Scientist: The target is a phage head morphogenesis domain-containing protein from Candidatus Jettenia sp. AMX1, possibly just one domain of it.

Its sequence: MADKEHKKYIQKLYKFFMENKDDRPYWQWIAIVDPSTCTQCKVLDGKVFYYNDPIWQKHLPPIHKGCRCRFRAYDHEDIKEKRLCVSKGEHYV

The starting nanobody: QVQLVESGGGLVQVGGSLRLSCVVSGSISSLYEIGWYRQAPGKRREMVADIESDGTADYAGSVKGRFTISRDNAKKTSYLQMNNVKPEDTGVYYCRLRYRRSYWGQGTQVTVSS

Structure prediction before any mutation:
């Protein structure tokens, strides 16, 4: 039940963020980090990738049973203000 | 069309408190994000706090522990609770909505007096 509801939420976010990718093209992986969080989600937590990075096409949250990860979309000014670095997904798959 | 109205600004004594409101009008889902920004005379606009659609908040270091951002989805409103205000908190405070694009309010003046 929770996994199905979370997946529906993520699909809704993905559609919404794709509609506004021209405004906010930088997507940040957001994990809920606790003892049950998988190693890959912990490594990805906080990482920012461009919206069309292959990581989003191959590894959209949820990536495992029980995964509660999501993502957040930013524009360029957000990246500067929050002092974030844009990464390449190929380094994490 | 989507519009933003800030309110609650004014004069406040050093160490005092003030609560700002940002009301969003228009047809939008709850997926919007709200940011509060401020601009002092002669300075660039800076982020103060933002709040995601799920209520997750982030703060600038200069206000962390003193300011609290919140949102009421039913009213499409964000609040910025400003506590223990300092002279450097003086400026025009802007609400920014991030939905399909960014929208900015007209700003509300906050003046901290000694």

What is the site like?

Colleague: It spans helices, strands and loops. The target offers basic Arg24, Arg70, Arg72 and Lys82, acidic Glu19, Asp75 and Asp78, and aromatic Tyr9 and Phe16. Every structure and outcome here is computed, and none is measured. Numbering runs sequentially along each chain, without an antibody scheme, and the parent means the best design so far.

Scientist: The binder's Leu31, in CDR1, rests against target Lys12 and Phe16. How does L31W compare with the parent in predicted affinity?

Colleague: It is predicted to fall short. No reliable bound arrangement emerges, so I can only infer that the bulky indole fits poorly where leucine sits.

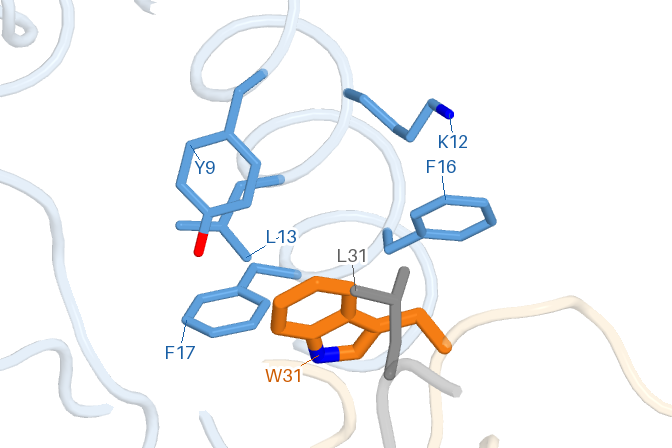
L31W near target Lys12 and Phe16, with the old side chain gray, the new one orange and target residues blue. In every panel, a dashed line is a polar contact in that particular model; a bond that most other predictions lack is treated as absent in the text.

Scientist: Glu33 in CDR1 forms salt bridges with target Arg24 and Arg72, and Asp50 in CDR2 with Arg72 and Lys82. Does E33L+D50Y help or hurt?

Colleague: It hurts badly in the prediction, leaving no trustworthy pose. Removing two acids from a basic patch is the likely cause, though their shares can't be separated.

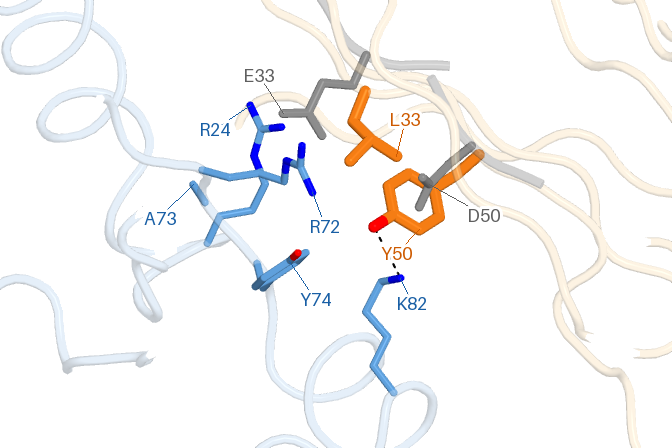
E33L+D50Y with target Arg24, Arg72 and Lys82.

Scientist: Thr56 in CDR2 hydrogen-bonds to target Arg70. Would changing it along with Asp50, as D50G+T56E, hurt the binder's grip?

Colleague: Yes, predicted binding weakens sharply, and the binder's placement is uncertain. A new acid at 56 apparently can't replace Asp50's bridges, and it may do harm itself.

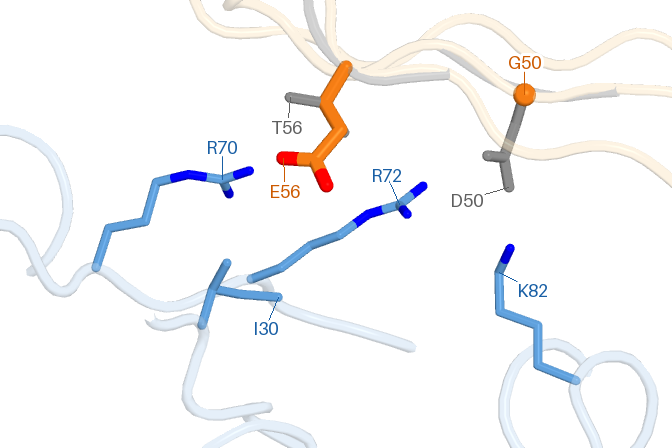
D50G+T56E laid onto the parent's pose, with target Arg70, Arg72 and Lys82.

Scientist: Arg100 in CDR3 pairs with target Glu19. Would R100K outcompete the parent?

Colleague: Plausibly not; the predictions look evenly matched. Lysine keeps the positive charge and the Glu19 bridge, and also lies against target Phe16. The parent stays.

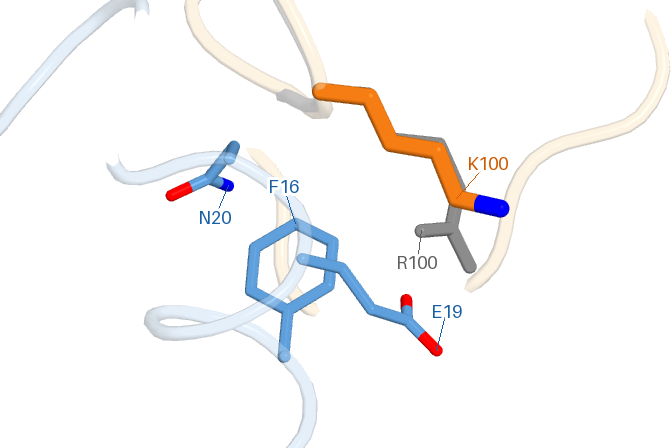
R100K with target Phe16, Glu19 and Asn20.

Scientist: Arg98 in CDR3 bridges to target Asp78, leans on Arg24 and sits near the like-charged Arg72. I'm deciding whether to order R98V+R100Y. Does it bind better or worse?

Colleague: Much worse by prediction, with no dependable pose. Neither new side chain can form a salt bridge, so losing the links to target Asp78 and Glu19 may contribute.

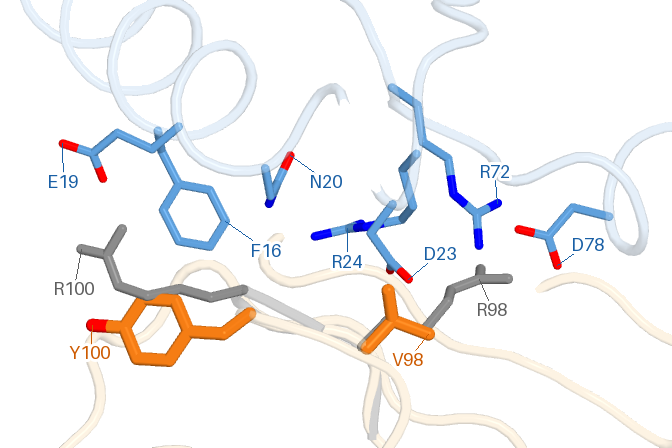
R98V+R100Y laid onto the parent's pose, with target Glu19, Arg24, Arg72 and Asp78.

Scientist: D50Q+R100Q neutralizes the partner of target Arg72 and Lys82, and that of Glu19. Is it harmful or helpful?

Colleague: Very harmful, apparently, and the computed complex is unreliable. Every variant lacking Asp50 fares badly, which points to its charge, but each carries a second mutation.

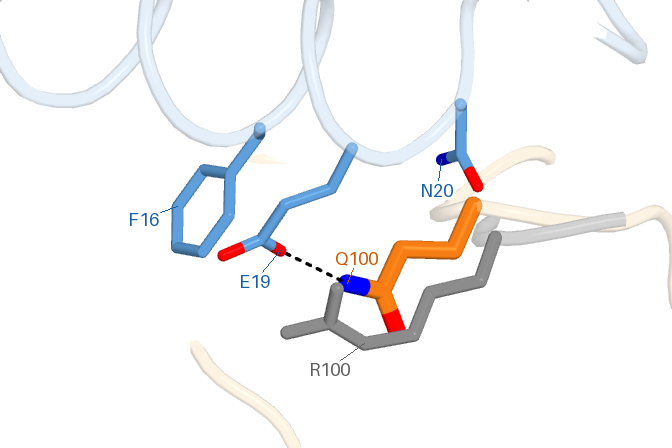
The R100Q mutation with target Phe16, Glu19 and Asn20.

Scientist: Asp58 in CDR2 bridges to target Lys82, while Ser102 in CDR3 grazes target Asp23. How does D58Q+S102K compare with the parent?

Colleague: The prediction matches it closely, so the parent stays. Gln58 hydrogen-bonds to target Arg72 and Lys82, and Lys102 bridges to target Asp75 and Glu77. However, the binder's Glu52 loses its bridges to Arg70 and Arg72, and its Glu33 the one to Arg24. Gains and losses may cancel.

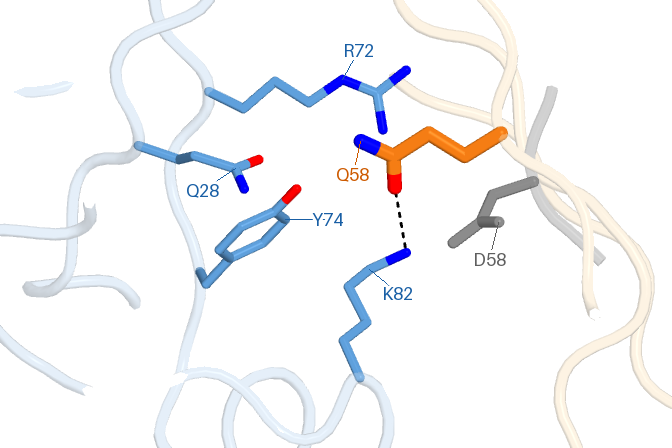
The D58Q mutation with target Arg72, Tyr74 and Lys82.

Scientist: Ser53 in CDR2 only brushes target Tyr9. Does S53G help or hurt?

Colleague: It is predicted to hurt. Glycine makes no lasting contact with the target. So little contact is lost that added loop flexibility may be the better explanation.

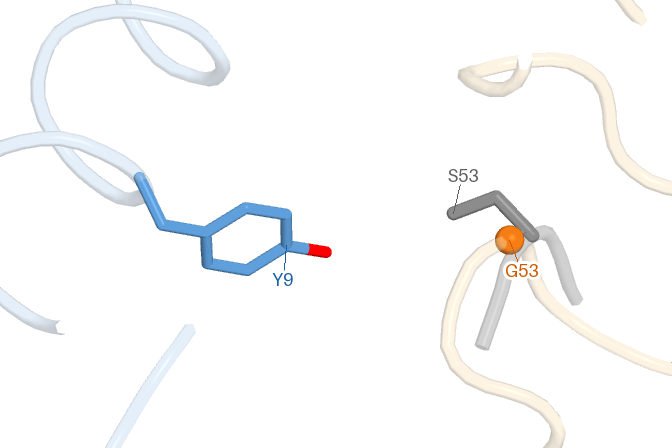
S53G with target Tyr9.

Scientist: Its neighbor Asp54 forms a salt bridge with target Arg70. Would D54N hurt the grip?

Colleague: No, it is expected to improve it, and this variant becomes the parent. Asn54 only skims target Tyr9 and Arg70, while the binder's Arg100 gains packing against target Asn20. Those contacts don't readily explain the gain. Perhaps this acid-rich loop does better without a charge at that spot.

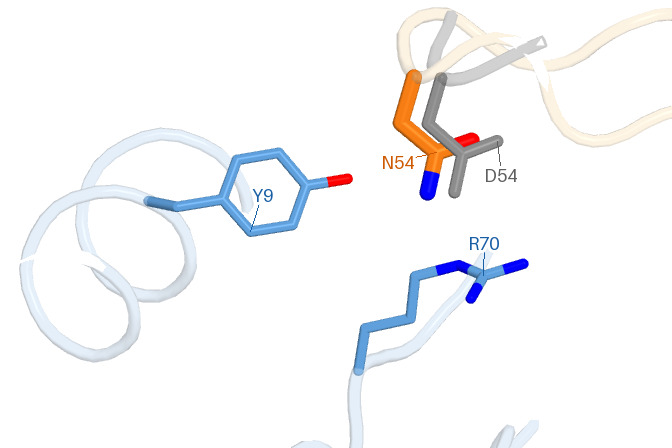
D54N with target Tyr9 and Arg70.

Scientist: The binder's Arg100 now lies against target Phe16 and Asn20 and bridges to Glu19. Would R100S outcompete the parent?

Colleague: Plausibly not; they are modelled as about even, and arginine stays. Serine loses the bridge and makes only glancing contact with target Phe16, Asn20 and Asp23. The bridge seems dispensable, which casts more suspicion on the mutations at 50 and 98 in the earlier pairs.

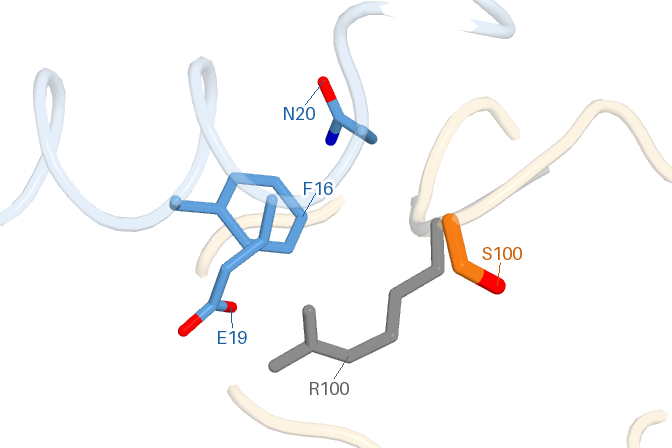
R100S with target Phe16, Glu19 and Asn20.

Scientist: The binder's Glu33 presses against target Arg72 besides bridging to it and Arg24. If I order E33P, should I expect better or worse binding?

Colleague: Worse; predicted binding drops steeply, and no convincing pose remains. Proline removes the charge and constrains the backbone, and either could be responsible.

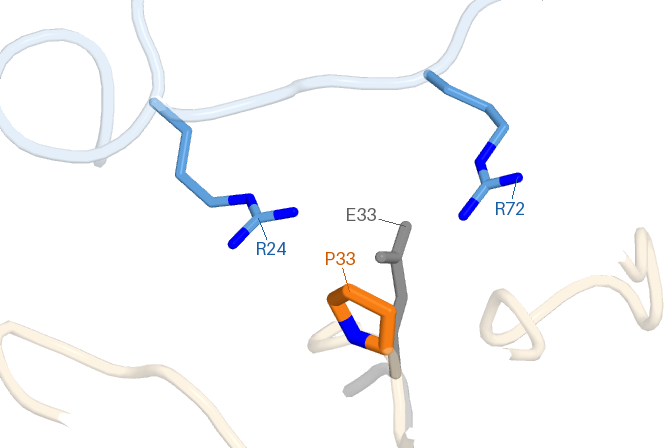
E33P with target Arg24 and Arg72.

Scientist: Back to Ser53 and its faint contact with target Tyr9. Is S53D harmful or helpful?

Colleague: Helpful, by the prediction, so it joins D54N in the parent. Asp53 hydrogen-bonds to Tyr9 and packs against it, although the binder's Arg100 loses its packing with target Asn20. A carboxylate is a good acceptor for a tyrosine hydroxyl, and probably reaches where serine and glycine cannot.

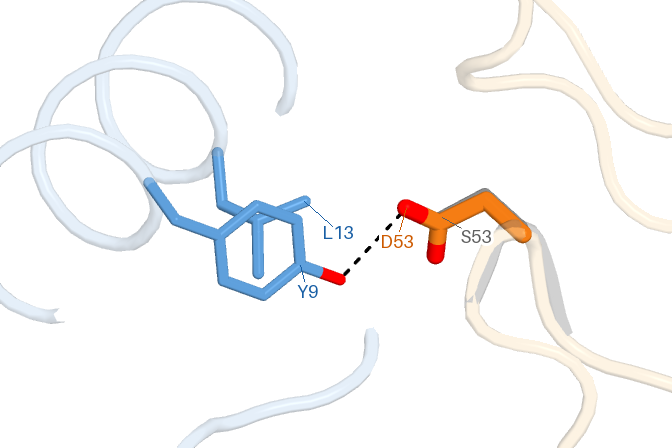
S53D with target Tyr9 and Leu13.

Scientist: Thr56 still hydrogen-bonds to target Arg70. How does T56S compare with the parent?

Colleague: Its computed affinity is a close match, and threonine stays. Serine keeps the hydroxyl and the Arg70 bond, suggesting that the methyl group adds little.

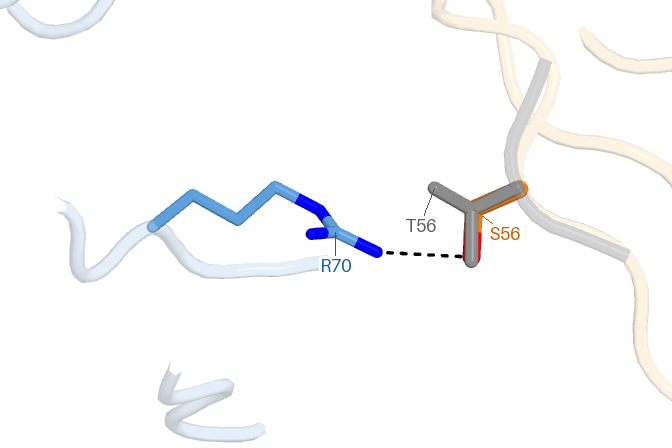
T56S with target Arg70.

Scientist: Does D58W, replacing the acid that pairs with target Lys82, help or hurt?

Colleague: It hurts, as modelled. Tryptophan settles against target Ile30 but gives up the bridge. The binder's Glu33 and framework Met47 also lose packing with target Arg72 and Glu81, respectively. Since glutamine is tolerated here alongside S102K, a polar partner for Lys82 may be what counts.

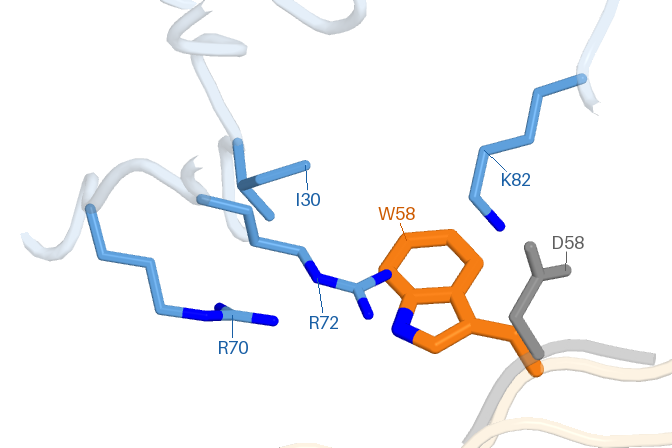
D58W with target Ile30, Arg72 and Lys82.

Scientist: Ser102 hardly reaches target Asp23. Would S102H hurt the grip?

Colleague: Yes, it is predicted to weaken binding. Histidine meets target Asp75, and the binder gains links from Tyr37 to target Glu81 and from Glu52 to target Arg72. But its Met47 loses hold of Glu81, and its Glu33 stops packing against Arg72. The rearrangement may cost more than it returns.

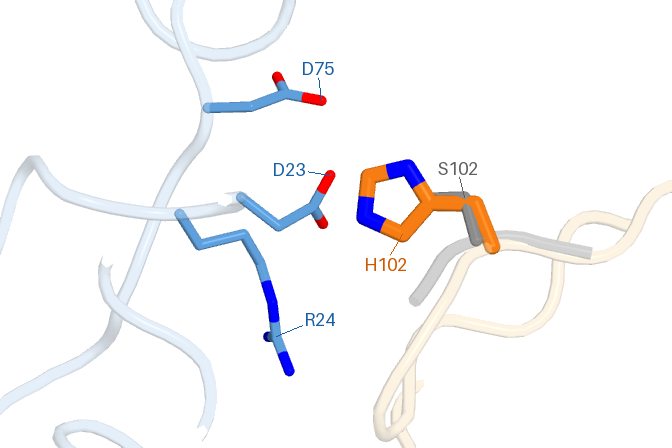
S102H with target Asp23, Arg24 and Asp75.

Scientist: Arg98 bridges to target Asp78 and hydrogen-bonds to the Ala73 backbone, but lies close to positive Arg24 and Arg72. Arg101, also in CDR3, just grazes target Asp23. Would R98K+R101G outcompete the parent?

Colleague: Yes, the prediction suggests it would, and both mutations carry forward. Lys98 keeps the Asp78 bridge and Arg24 packing but loses the Ala73 bond. Its charge remains near Arg72, though no longer near that of Arg24. Gly101 scarcely meets target Asn20 and Asp23. Reduced repulsion is a plausible reason, but neither mutation can be credited alone.

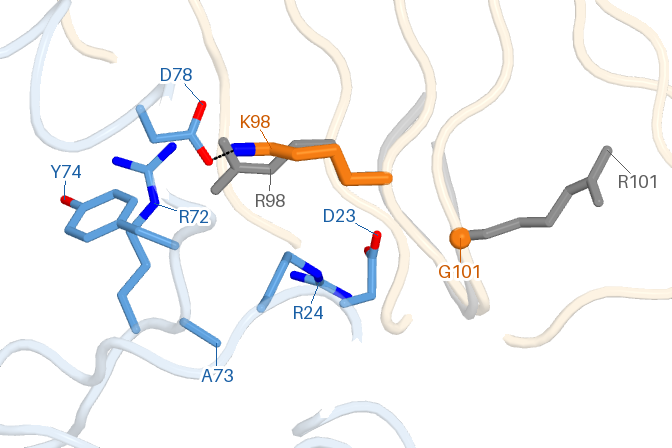
R98K+R101G with target Asp23, Arg24, Arg72 and Asp78.

Scientist: Tyr99 in CDR3 rests on target Phe16 and makes backbone hydrogen bonds with Asn20 and Arg24. Its neighbor Arg100 contacts target Phe16 and Glu19. Before I order Y99S+R100K, does it bind better or worse?

Colleague: Neither; predicted binding is about the same, so the parent stays. Ser99 keeps only the backbone bond with Arg24, and Lys100 makes little contact. New contacts may compensate: the binder's Ser29, Leu31 and Gly101 engage target Phe16, Leu13 and Asn20, respectively.

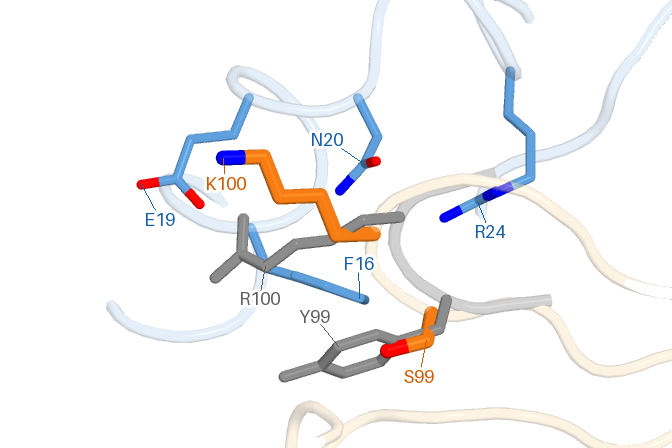
Y99S+R100K with target Phe16, Glu19, Asn20 and Arg24.

Scientist: Leu31 still sits against target Lys12 and Phe16. Is L31Q harmful or helpful?

Colleague: Harmful, the prediction suggests. Glutamine keeps the packing with Phe16 but not Lys12. Hydrogen bonds to target Tyr9 and Arg70 also go, as does the binder's Glu33 packing against Arg72. With tryptophan losing too, this spot seems to suit a medium-sized hydrophobic side chain.

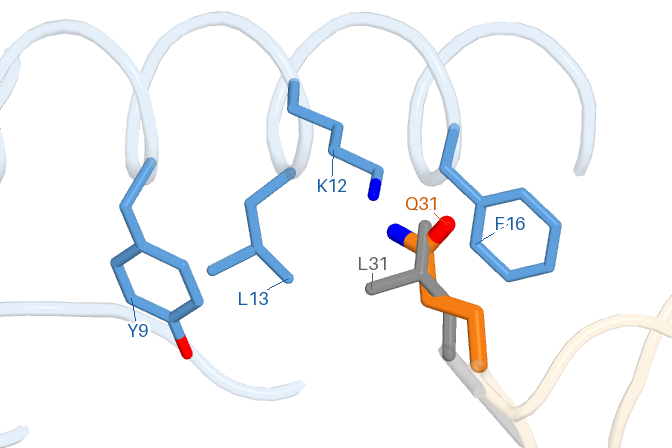
L31Q with target Tyr9, Lys12, Leu13 and Phe16.

Scientist: Which design comes out best overall?

Colleague: The one carrying S53D+D54N+R98K+R101G. It is predicted to bind far better than the start, with a confidently modelled interface.

Its sequence: QVQLVESGGGLVQVGGSLRLSCVVSGSISSLYEIGWYRQAPGKRREMVADIEDNGTADYAGSVKGRFTISRDNAKKTSYLQMNNVKPEDTGVYYCRLKYRGSYWGQGTQVTVSS

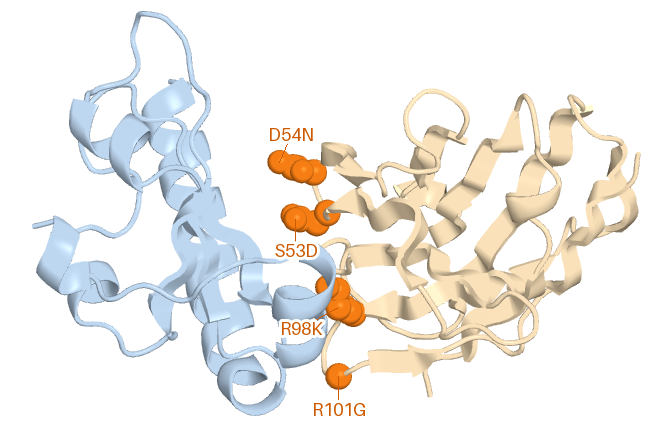
The whole final complex, with the target pale blue, the binder pale orange and side chains that differ from the start as orange spheres.

Scientist: So what does this target want from a binder?

Colleague: The predictions favor acids facing its Arg70, Arg72 and Lys82. The binder's Glu33 and probably Asp50 matter most, and Glu52 also bridges there but is untested. They favor aspartate at 53 for target Tyr9, asparagine over aspartate at 54, a small hydroxyl side chain at 56 and a polar one at 58. Leucine at 31 suits target Lys12 and Phe16.

In CDR3, Lys98 and the untested Arg96 meet the target's acidic patch at Asp75 and Asp78, with Lys98 favored together with Gly101. Position 100 is forgiving, and 99 may be too. The predictions argue against removing the acids at 33 and 50, against tryptophan or glutamine at 31, and against glycine at 53, tryptophan at 58 or histidine at 102.